# Nanobody designs against 5-carboxymethyl-2-hydroxymuconate isomerase

The target was 5-carboxymethyl-2-hydroxymuconate isomerase from Alphaproteobacteria.

Target sequence: MPHLSIQYSPQLDQSHDIKALCEQLGEVMVETGVFPRAGVRVRAFPAHHEFVADGHPDNAFVAMQAFVGAGRSLEDKQGAGSAIYAVAEAFFSDRLAGGHFLLSFEIFENDPALSWKRNTILPRLKVEAEPR

Starting nanobody, numbered sequentially: DVQLQESGGGSVQAGGSLTLSCTASGLSSGLRPLGWYRQAPGKERELIATIYSLGVANYKDSVQGRFIITRDNTGDNTKSTVTLQMNRLKPEDTAVYYCNTLDAYTERRTWGQGTRVTVSS

In silico complex, binder last:
């Protein structure tokens, strides 16, 4: 049940297409083979209030967190994480070239005893993929 | 039907370069990662490079900085050519190199037949 959560500085909406970022991150998550397509979710939240590092008004951030189920090897998680992070790096390459930007990404593993899910998208996708 | 065909393998002395090519056909429009694996004698197959449809690439640490994966899609995105430029080759790079793709719908991998690379000291 993988999903990606993004918090970001609202000023970035003036210079970057955050919807396109979400779409690109969703695509690469599927392409890694670690995140089943039917469960992939990417969403971004502008920070209503923020403070970044020294408080300089040009400072902006993007913080991303992926949540994955248990049972994947460290190597698989590292490979997927590198691909996801590389997409974000490319998307924000202009901001990374300056001195007022923080990009971060972490992967968190869910405890299966503390995870609940009901997915109605998966059955629909299976029917659409089968011959009738 | 995804089909993968590798080429460009051969023998080279240490420090030399080779370029491997993989032609992928039968792809769904534009949305398949392509990768290179290798299998040295007596070893398991290992992933060494992946290129995603957006053009980002990942490398195994042992080849980072020496190998460059690139990708060129046809205009209709049902065919791709993936290239692995291998520089500063070492004897430990000797292996059979396999092109690979993942079908995001079925989560199945398709493999090429492999191309042999031999690096002599």
């Amino acid at each position: 049940m993988p999903h990606l959560s993004i918090q970001y500085s609202p000023q970035l909406d003036q210079s970057h297409d955050i919807k396109a970022l979400c779409e690109q991150l969703g695509e690469v998550m599927v392409e890694t083979g670690v995140f089943p397509r039917a469960g992939v979710r990417v969403r971004a939240f502008p920070a209503h209030h923020e403070f970044v590092a020294d408080g300089h008004p040009d400072n902006a951030f993007v913080a991303m967190q992926a949540f994955v189920g248990a049972g994947r090897s460290l190597e698989d998680k590292q490979g997927a994480g590198s691909a996801i992070y590389a997409v974000a790096e490319a998307f924000f390459s202009d901001r990374l070239a300056g001195g007022h930007f923080l990009l971060s990404f972490e992967i968190f593993e869910n405890d299966p005893a503390l995870s609940w899910k009901r997915n109605t998208i998966l059955p629909r996708l299976k029917v659409e993929a089968e011959p009738r | 039907d995804v089909q993968l065909q590798e080429s460009g393998g051969g023998s080279v002395q240490a420090g030399g370069s080779l370029t491997l090519s993989c032609t992928a056909s039968g792809l769904s429009s534009g949305l398949r990662p392509l990768g290179w694996y290798r299998q040295a004698p007596g070893k398991e197959r290992e992933l060494i490079a992946t290129i995603y449809s957006l053009g980002v690439a990942n490398y195994k640490d042992s080849v980072q900085g020496r190998f460059i994966i690139t990708r060129d899609n046809t205009g209709d995105n049902t065919k791709s050519t993936v290239t692995l430029q291998m520089n500063r080759l070492k004897p430990e790079d000797t292996a059979v190199y396999y092109c690979n793709t993942l079908d995001a719908y079925t989560e199945r991998r398709t493999w090429g037949q492999g191309t042999r690379v031999t690096v002599s000291s």

Every structure and binding effect described here was predicted computationally rather than measured.

## 1. Leu31 to Ile, Leu54 to Gly, Leu102 to Asn

These binder leucines met the target at separate spots: Leu31 at Glu27, Leu54 at Gln24 and Val87, and Leu102, faintly, at Glu31, Thr32 and Gly33. Together, the swaps likely made the nanobody a much looser binder. No reliable complex emerged. Lost hydrophobic contact may have contributed, but no single swap could be blamed.

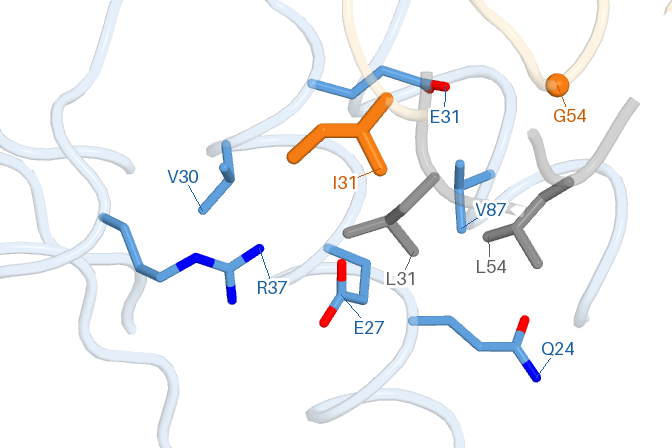
Leu31 to Ile and Leu54 to Gly near target Gln24, Glu27 and Val87, with old side chains gray, new ones orange and target residues blue. Here and below, any dashes link polar atoms that lie close in one sampled model; the text goes by what most predictions agree on, which may be fewer bonds.

## 2. Leu31 to Arg, Asn58 to Ser, Tyr105 to Glu

Leu31 lay against target Glu27 and Tyr105 against target Arg37, while Asn58 hydrogen-bonded to the target's Gly79 backbone and touched Ser82. Against the running best, this design ranked lower for predicted binding. Its placement was uncertain, so the seemingly complementary charges gave no evidence of pairing.

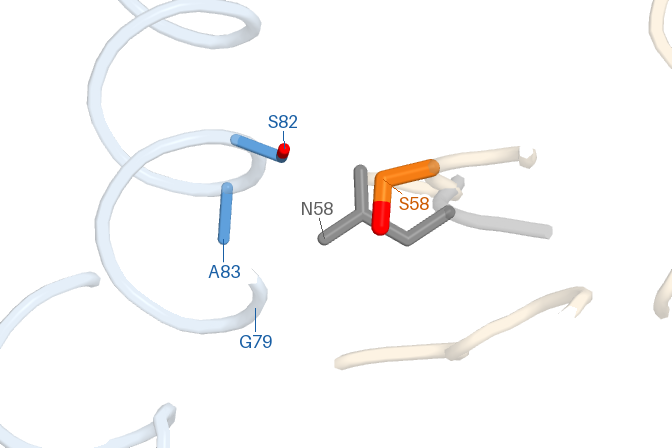
Asn58 to Ser beside target Gly79, Ser82 and Ala83.

## 3. Glu107 to Asp

Glu107, in CDR3, only grazed target Pro36. Shortening it made predicted binding essentially no different, and the swap was not kept. Asp107 had no consistent partner, though binder Val56 picked up target Ala83. The glutamate had probably contributed little.

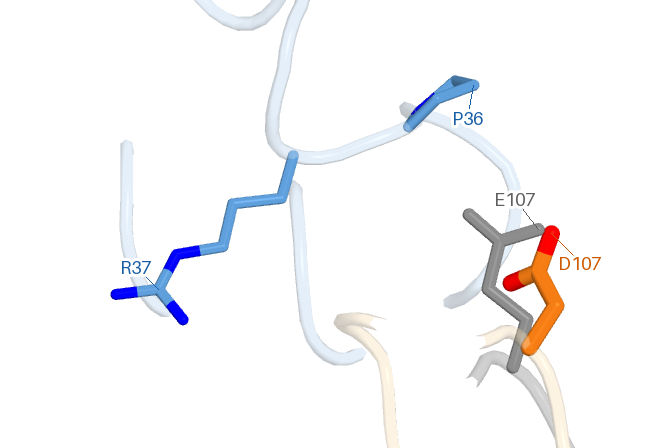
Glu107 to Asp near target Pro36 and Arg37.

## 4. Tyr52 to Val

Tyr52, in CDR2, rested across target Val28, Glu31, Thr32 and Ala83. Valine here was a large setback for predicted binding. The model could not place the nanobody convincingly, presumably because a short branched side chain could not span two helical stretches as the ring had.

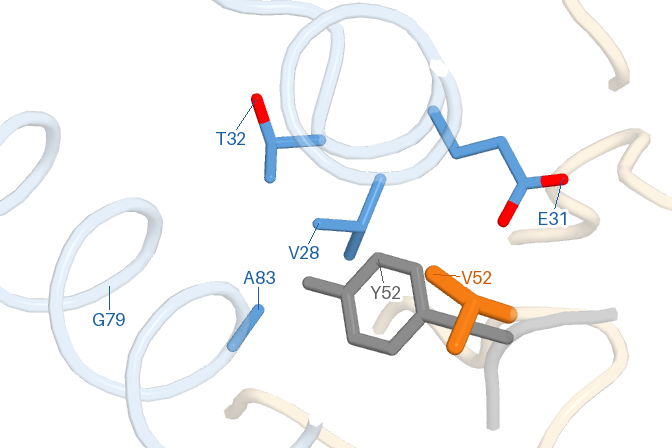
Tyr52 to Val among target Val28, Glu31, Thr32 and Ala83.

## 5. Val56 to Tyr

Val56, also in CDR2, sat against target Ala86 and Val87. Tyrosine likely made the design a looser binder than the running best. With no dependable pose to inspect, crowding of that small hydrophobic patch was only a plausible explanation.

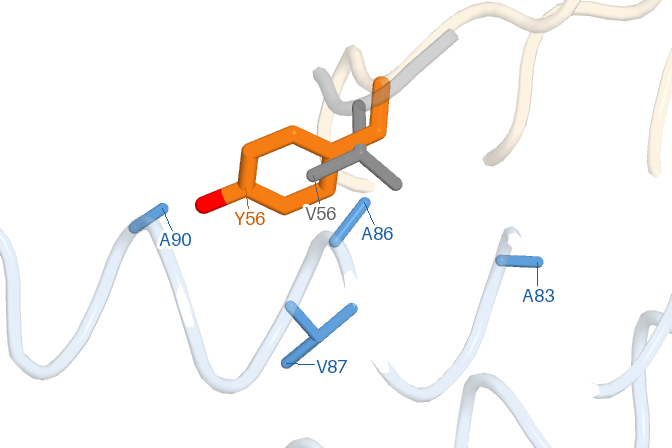
Val56 to Tyr beside target Ala83, Ala86 and Val87.

## 6. Leu102 to Lys

Leu102, in CDR3, brushed target Glu31, Thr32 and Gly33. The lysine variant ranked about equally for predicted binding and was not adopted. Lys102 just reached Gly33 and formed no salt bridge, suggesting a position exposed enough to tolerate charge.

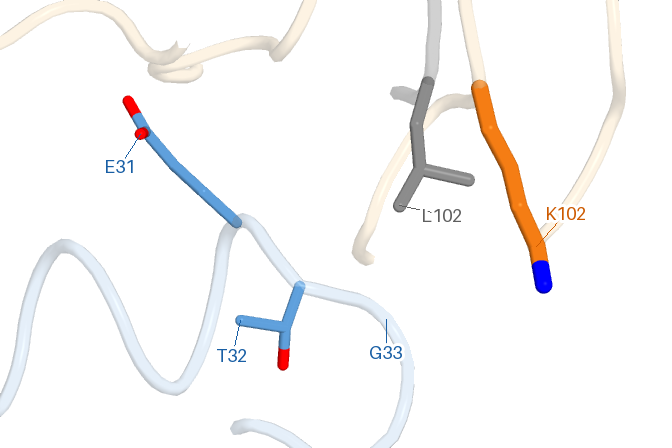
Leu102 to Lys near target Glu31, Thr32 and Gly33.

## 7. Arg32 to Tyr

Arg32, in CDR1, made only glancing contact with target Glu31. Tyrosine made predicted binding stronger, and this became the running best. Tyr32 was just as marginal a contact, although binder Lys60 gained a salt bridge with target Glu75. The local contacts did not explain the gain; perhaps the ring steadied its own loop.

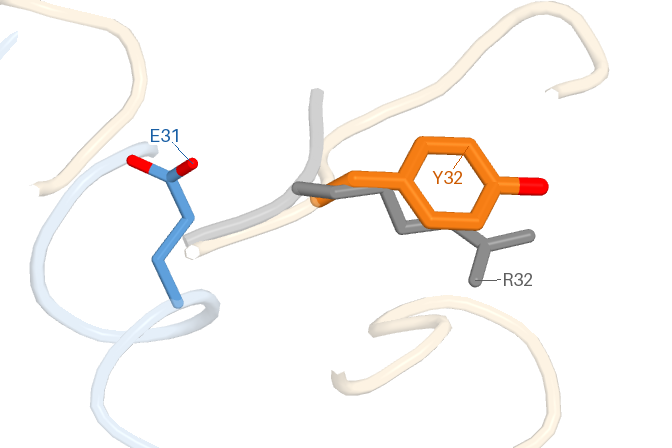
Arg32 to Tyr near target Glu31.

## 8. Leu31 to Phe, Leu54 to Tyr, Tyr105 to Phe

On the target, Leu31 now covered Glu27 and Glu31, Leu54 met Gln24 and Val87, and Tyr105 leaned on Arg37. The combination was a major setback for modelled binding, and no trustworthy complex resulted. The rings may have been too bulky for the leucine sites, but the missing Tyr105 hydroxyl could also have mattered.

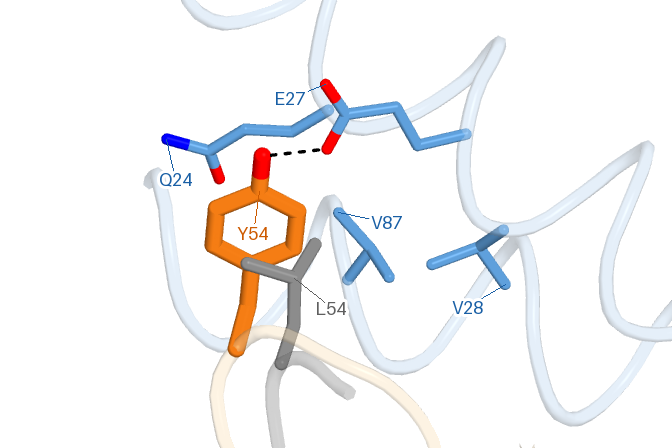
Leu54 to Tyr among target Gln24, Glu27, Val28 and Val87.

## 9. Pro33 to Arg, Tyr52 to His, Ser53 to Glu

All three binder residues converged on target Glu31: Pro33 touched it, Ser53 hydrogen-bonded to it, and Tyr52 bridged it with Val28, Thr32 and Ala83. These swaps likely made a far looser binder than the running best. The pose was unresolved. Adding an acid beside Glu31 and shrinking the ring at 52 were both plausible, inseparable causes.

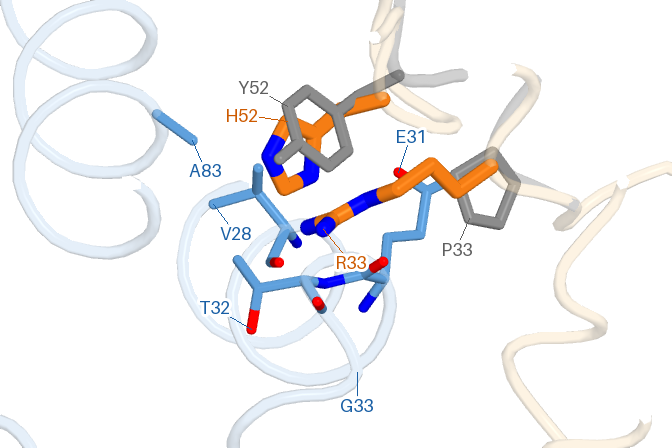
Tyr52 to His and Pro33 to Arg, overlaid on the earlier design's pose near target Val28, Glu31, Thr32 and Gly33.

## 10. Ala104 to Gly

Ala104, in CDR3, nestled against target Val30. Compared with the running best, the glycine variant ranked lower for predicted binding. Gly104 only skimmed Val30 and Arg37. Binder Tyr52, Leu54 and Val56 lost target Val28, Gln24 and Val87 respectively, while Val56 gained Ala83. One methyl group apparently helped seat the whole nanobody.

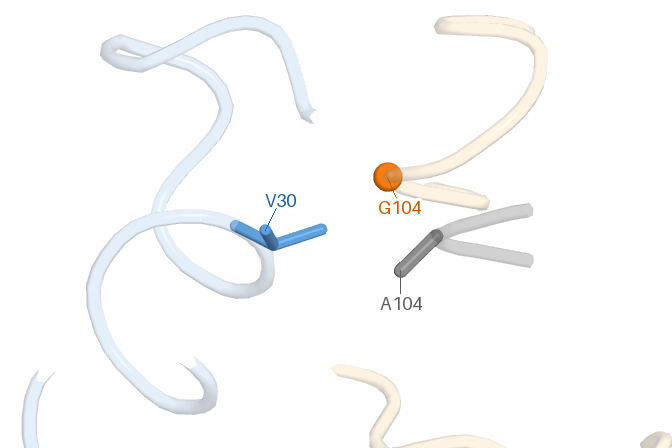
Ala104 to Gly beside target Val30.

## 11. Pro33 to Leu

Pro33, in CDR1, lay against target Glu31. Leucine made predicted binding much weaker and left no credible pose. It may have removed proline's backbone restraint while offering nothing polar in return.

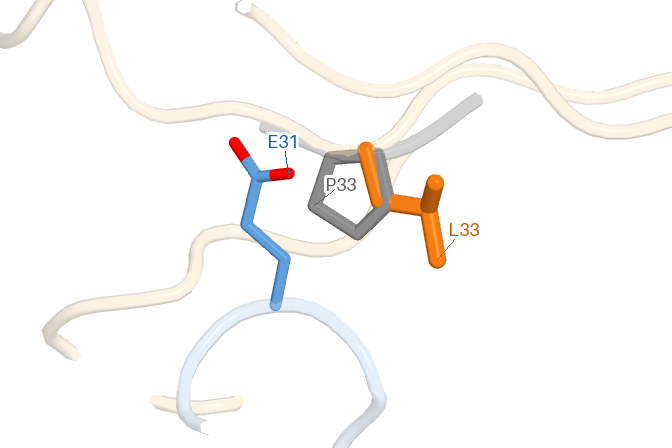
Pro33 to Leu beside target Glu31.

## 12. Pro33 to His, Ser53 to Arg, Leu102 to Phe

Pro33 touched target Glu31, Ser53 hydrogen-bonded to it, and Leu102 grazed it and Gly33. Introduced together, the swaps were an improvement for predicted binding and gave the new running best.

His33 hydrogen-bonded to the target's Glu31 backbone and lay against Glu31 and Thr32. Arg53 kept the backbone hydrogen bond to Glu31 and added a salt bridge with Glu27, while Phe102 settled onto Gly33. Binder framework Arg71 paired with Glu31, and the bridge from binder Lys60 to target Glu75 disappeared. Better complementarity to the acidic helix probably helped, though no swap could be credited alone.

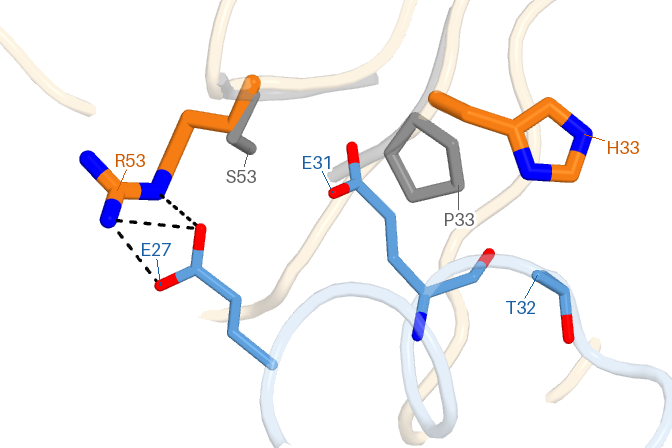
Pro33 to His and Ser53 to Arg near target Glu27, Glu31 and Thr32.

## 13. Glu107 to Arg

Glu107 by now had no persistent contact with the target. Arginine likely made the design a tighter binder, and it became the running best. Arg107 hydrogen-bonded to the backbone of Gly33 in a target loop. Its long donor side chain could presumably satisfy a carbonyl that neither glutamate nor aspartate could.

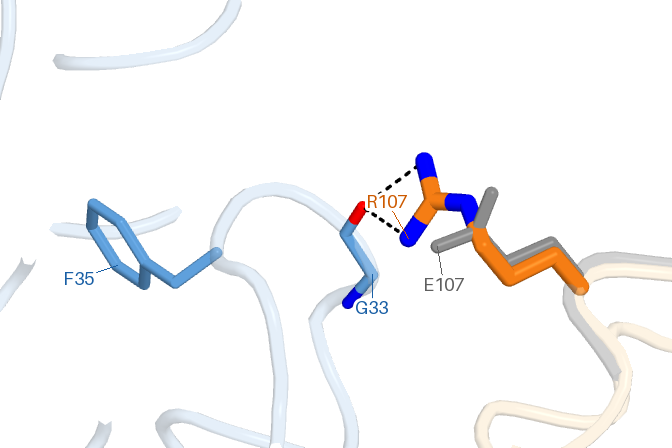
Glu107 to Arg near target Gly33 and Phe35.

## 14. Leu31 to Ser

Leu31, in CDR1, now spanned target Glu27, Val30 and Glu31. Benchmarked against the running best, the serine variant ranked far lower for predicted binding. No convincing placement remained. Serine was probably too small and polar to cover Val30 and the glutamates' aliphatic stems.

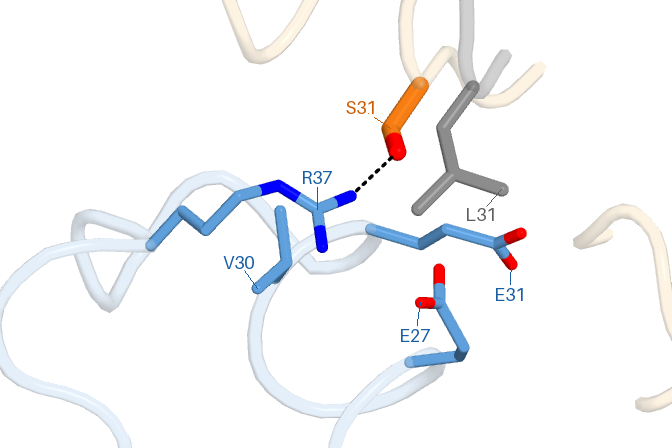
Leu31 to Ser near target Glu27, Val30 and Glu31.

## 15. Leu31 to Lys

This swap put a positive charge where Leu31 met target Glu27, Val30 and Glu31. It made predicted binding much weaker. Lys31 held no lasting contact despite the neighbouring acids, suggesting that this site rewarded a fitted hydrophobic shape over charge.

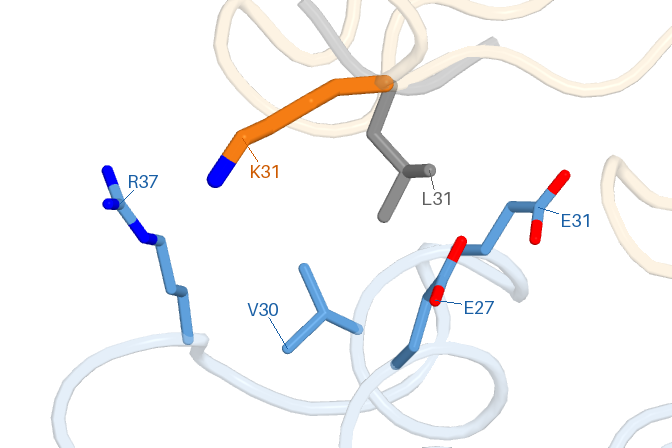
Leu31 to Lys near target Glu27, Val30 and Glu31.

## What the target wants

Design 13 was the best overall, with a confidently modelled interface and far better predicted binding than the start. It carried Tyr32, His33, Arg53, Phe102 and Arg107.

Final sequence: DVQLQESGGGSVQAGGSLTLSCTASGLSSGLYHLGWYRQAPGKERELIATIYRLGVANYKDSVQGRFIITRDNTGDNTKSTVTLQMNRLKPEDTAVYYCNTFDAYTRRRTWGQGTRVTVSS

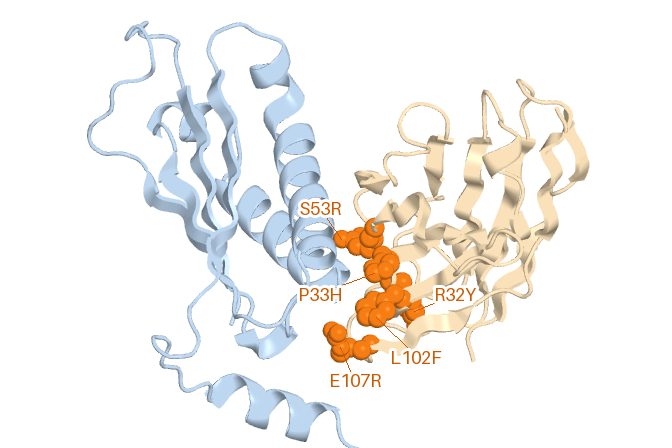
The final complex, with the target pale blue, the binder pale orange and side chains changed from the start as orange spheres.

The predictions favor close nonpolar packing along the target's helices. That means binder Leu31 over target Glu27, Val30 and Glu31, the broad Tyr52 ring between Val28 and Ala83, compact Val56 at Ala86 and Val87, and the Ala104 methyl against Val30. Binder Leu54, Asn58 and Tyr105 also carried contacts, but were never varied alone.

Around that core, they favor donors and positive charges that reach a specific partner: Arg53 and Arg71 for target Glu27 and Glu31, His33 for the Glu31 backbone, and Arg107 for the Gly33 backbone. His33, Arg53 and Phe102 were supported only as a set, and Tyr32 helped for unclear reasons.

They disfavor small polar or charged residues at binder position 31, leucine at 33, valine at 52, tyrosine at 56 and glycine at 104. A nearby target acid was not, by itself, reason to trade a packed leucine for a positive charge.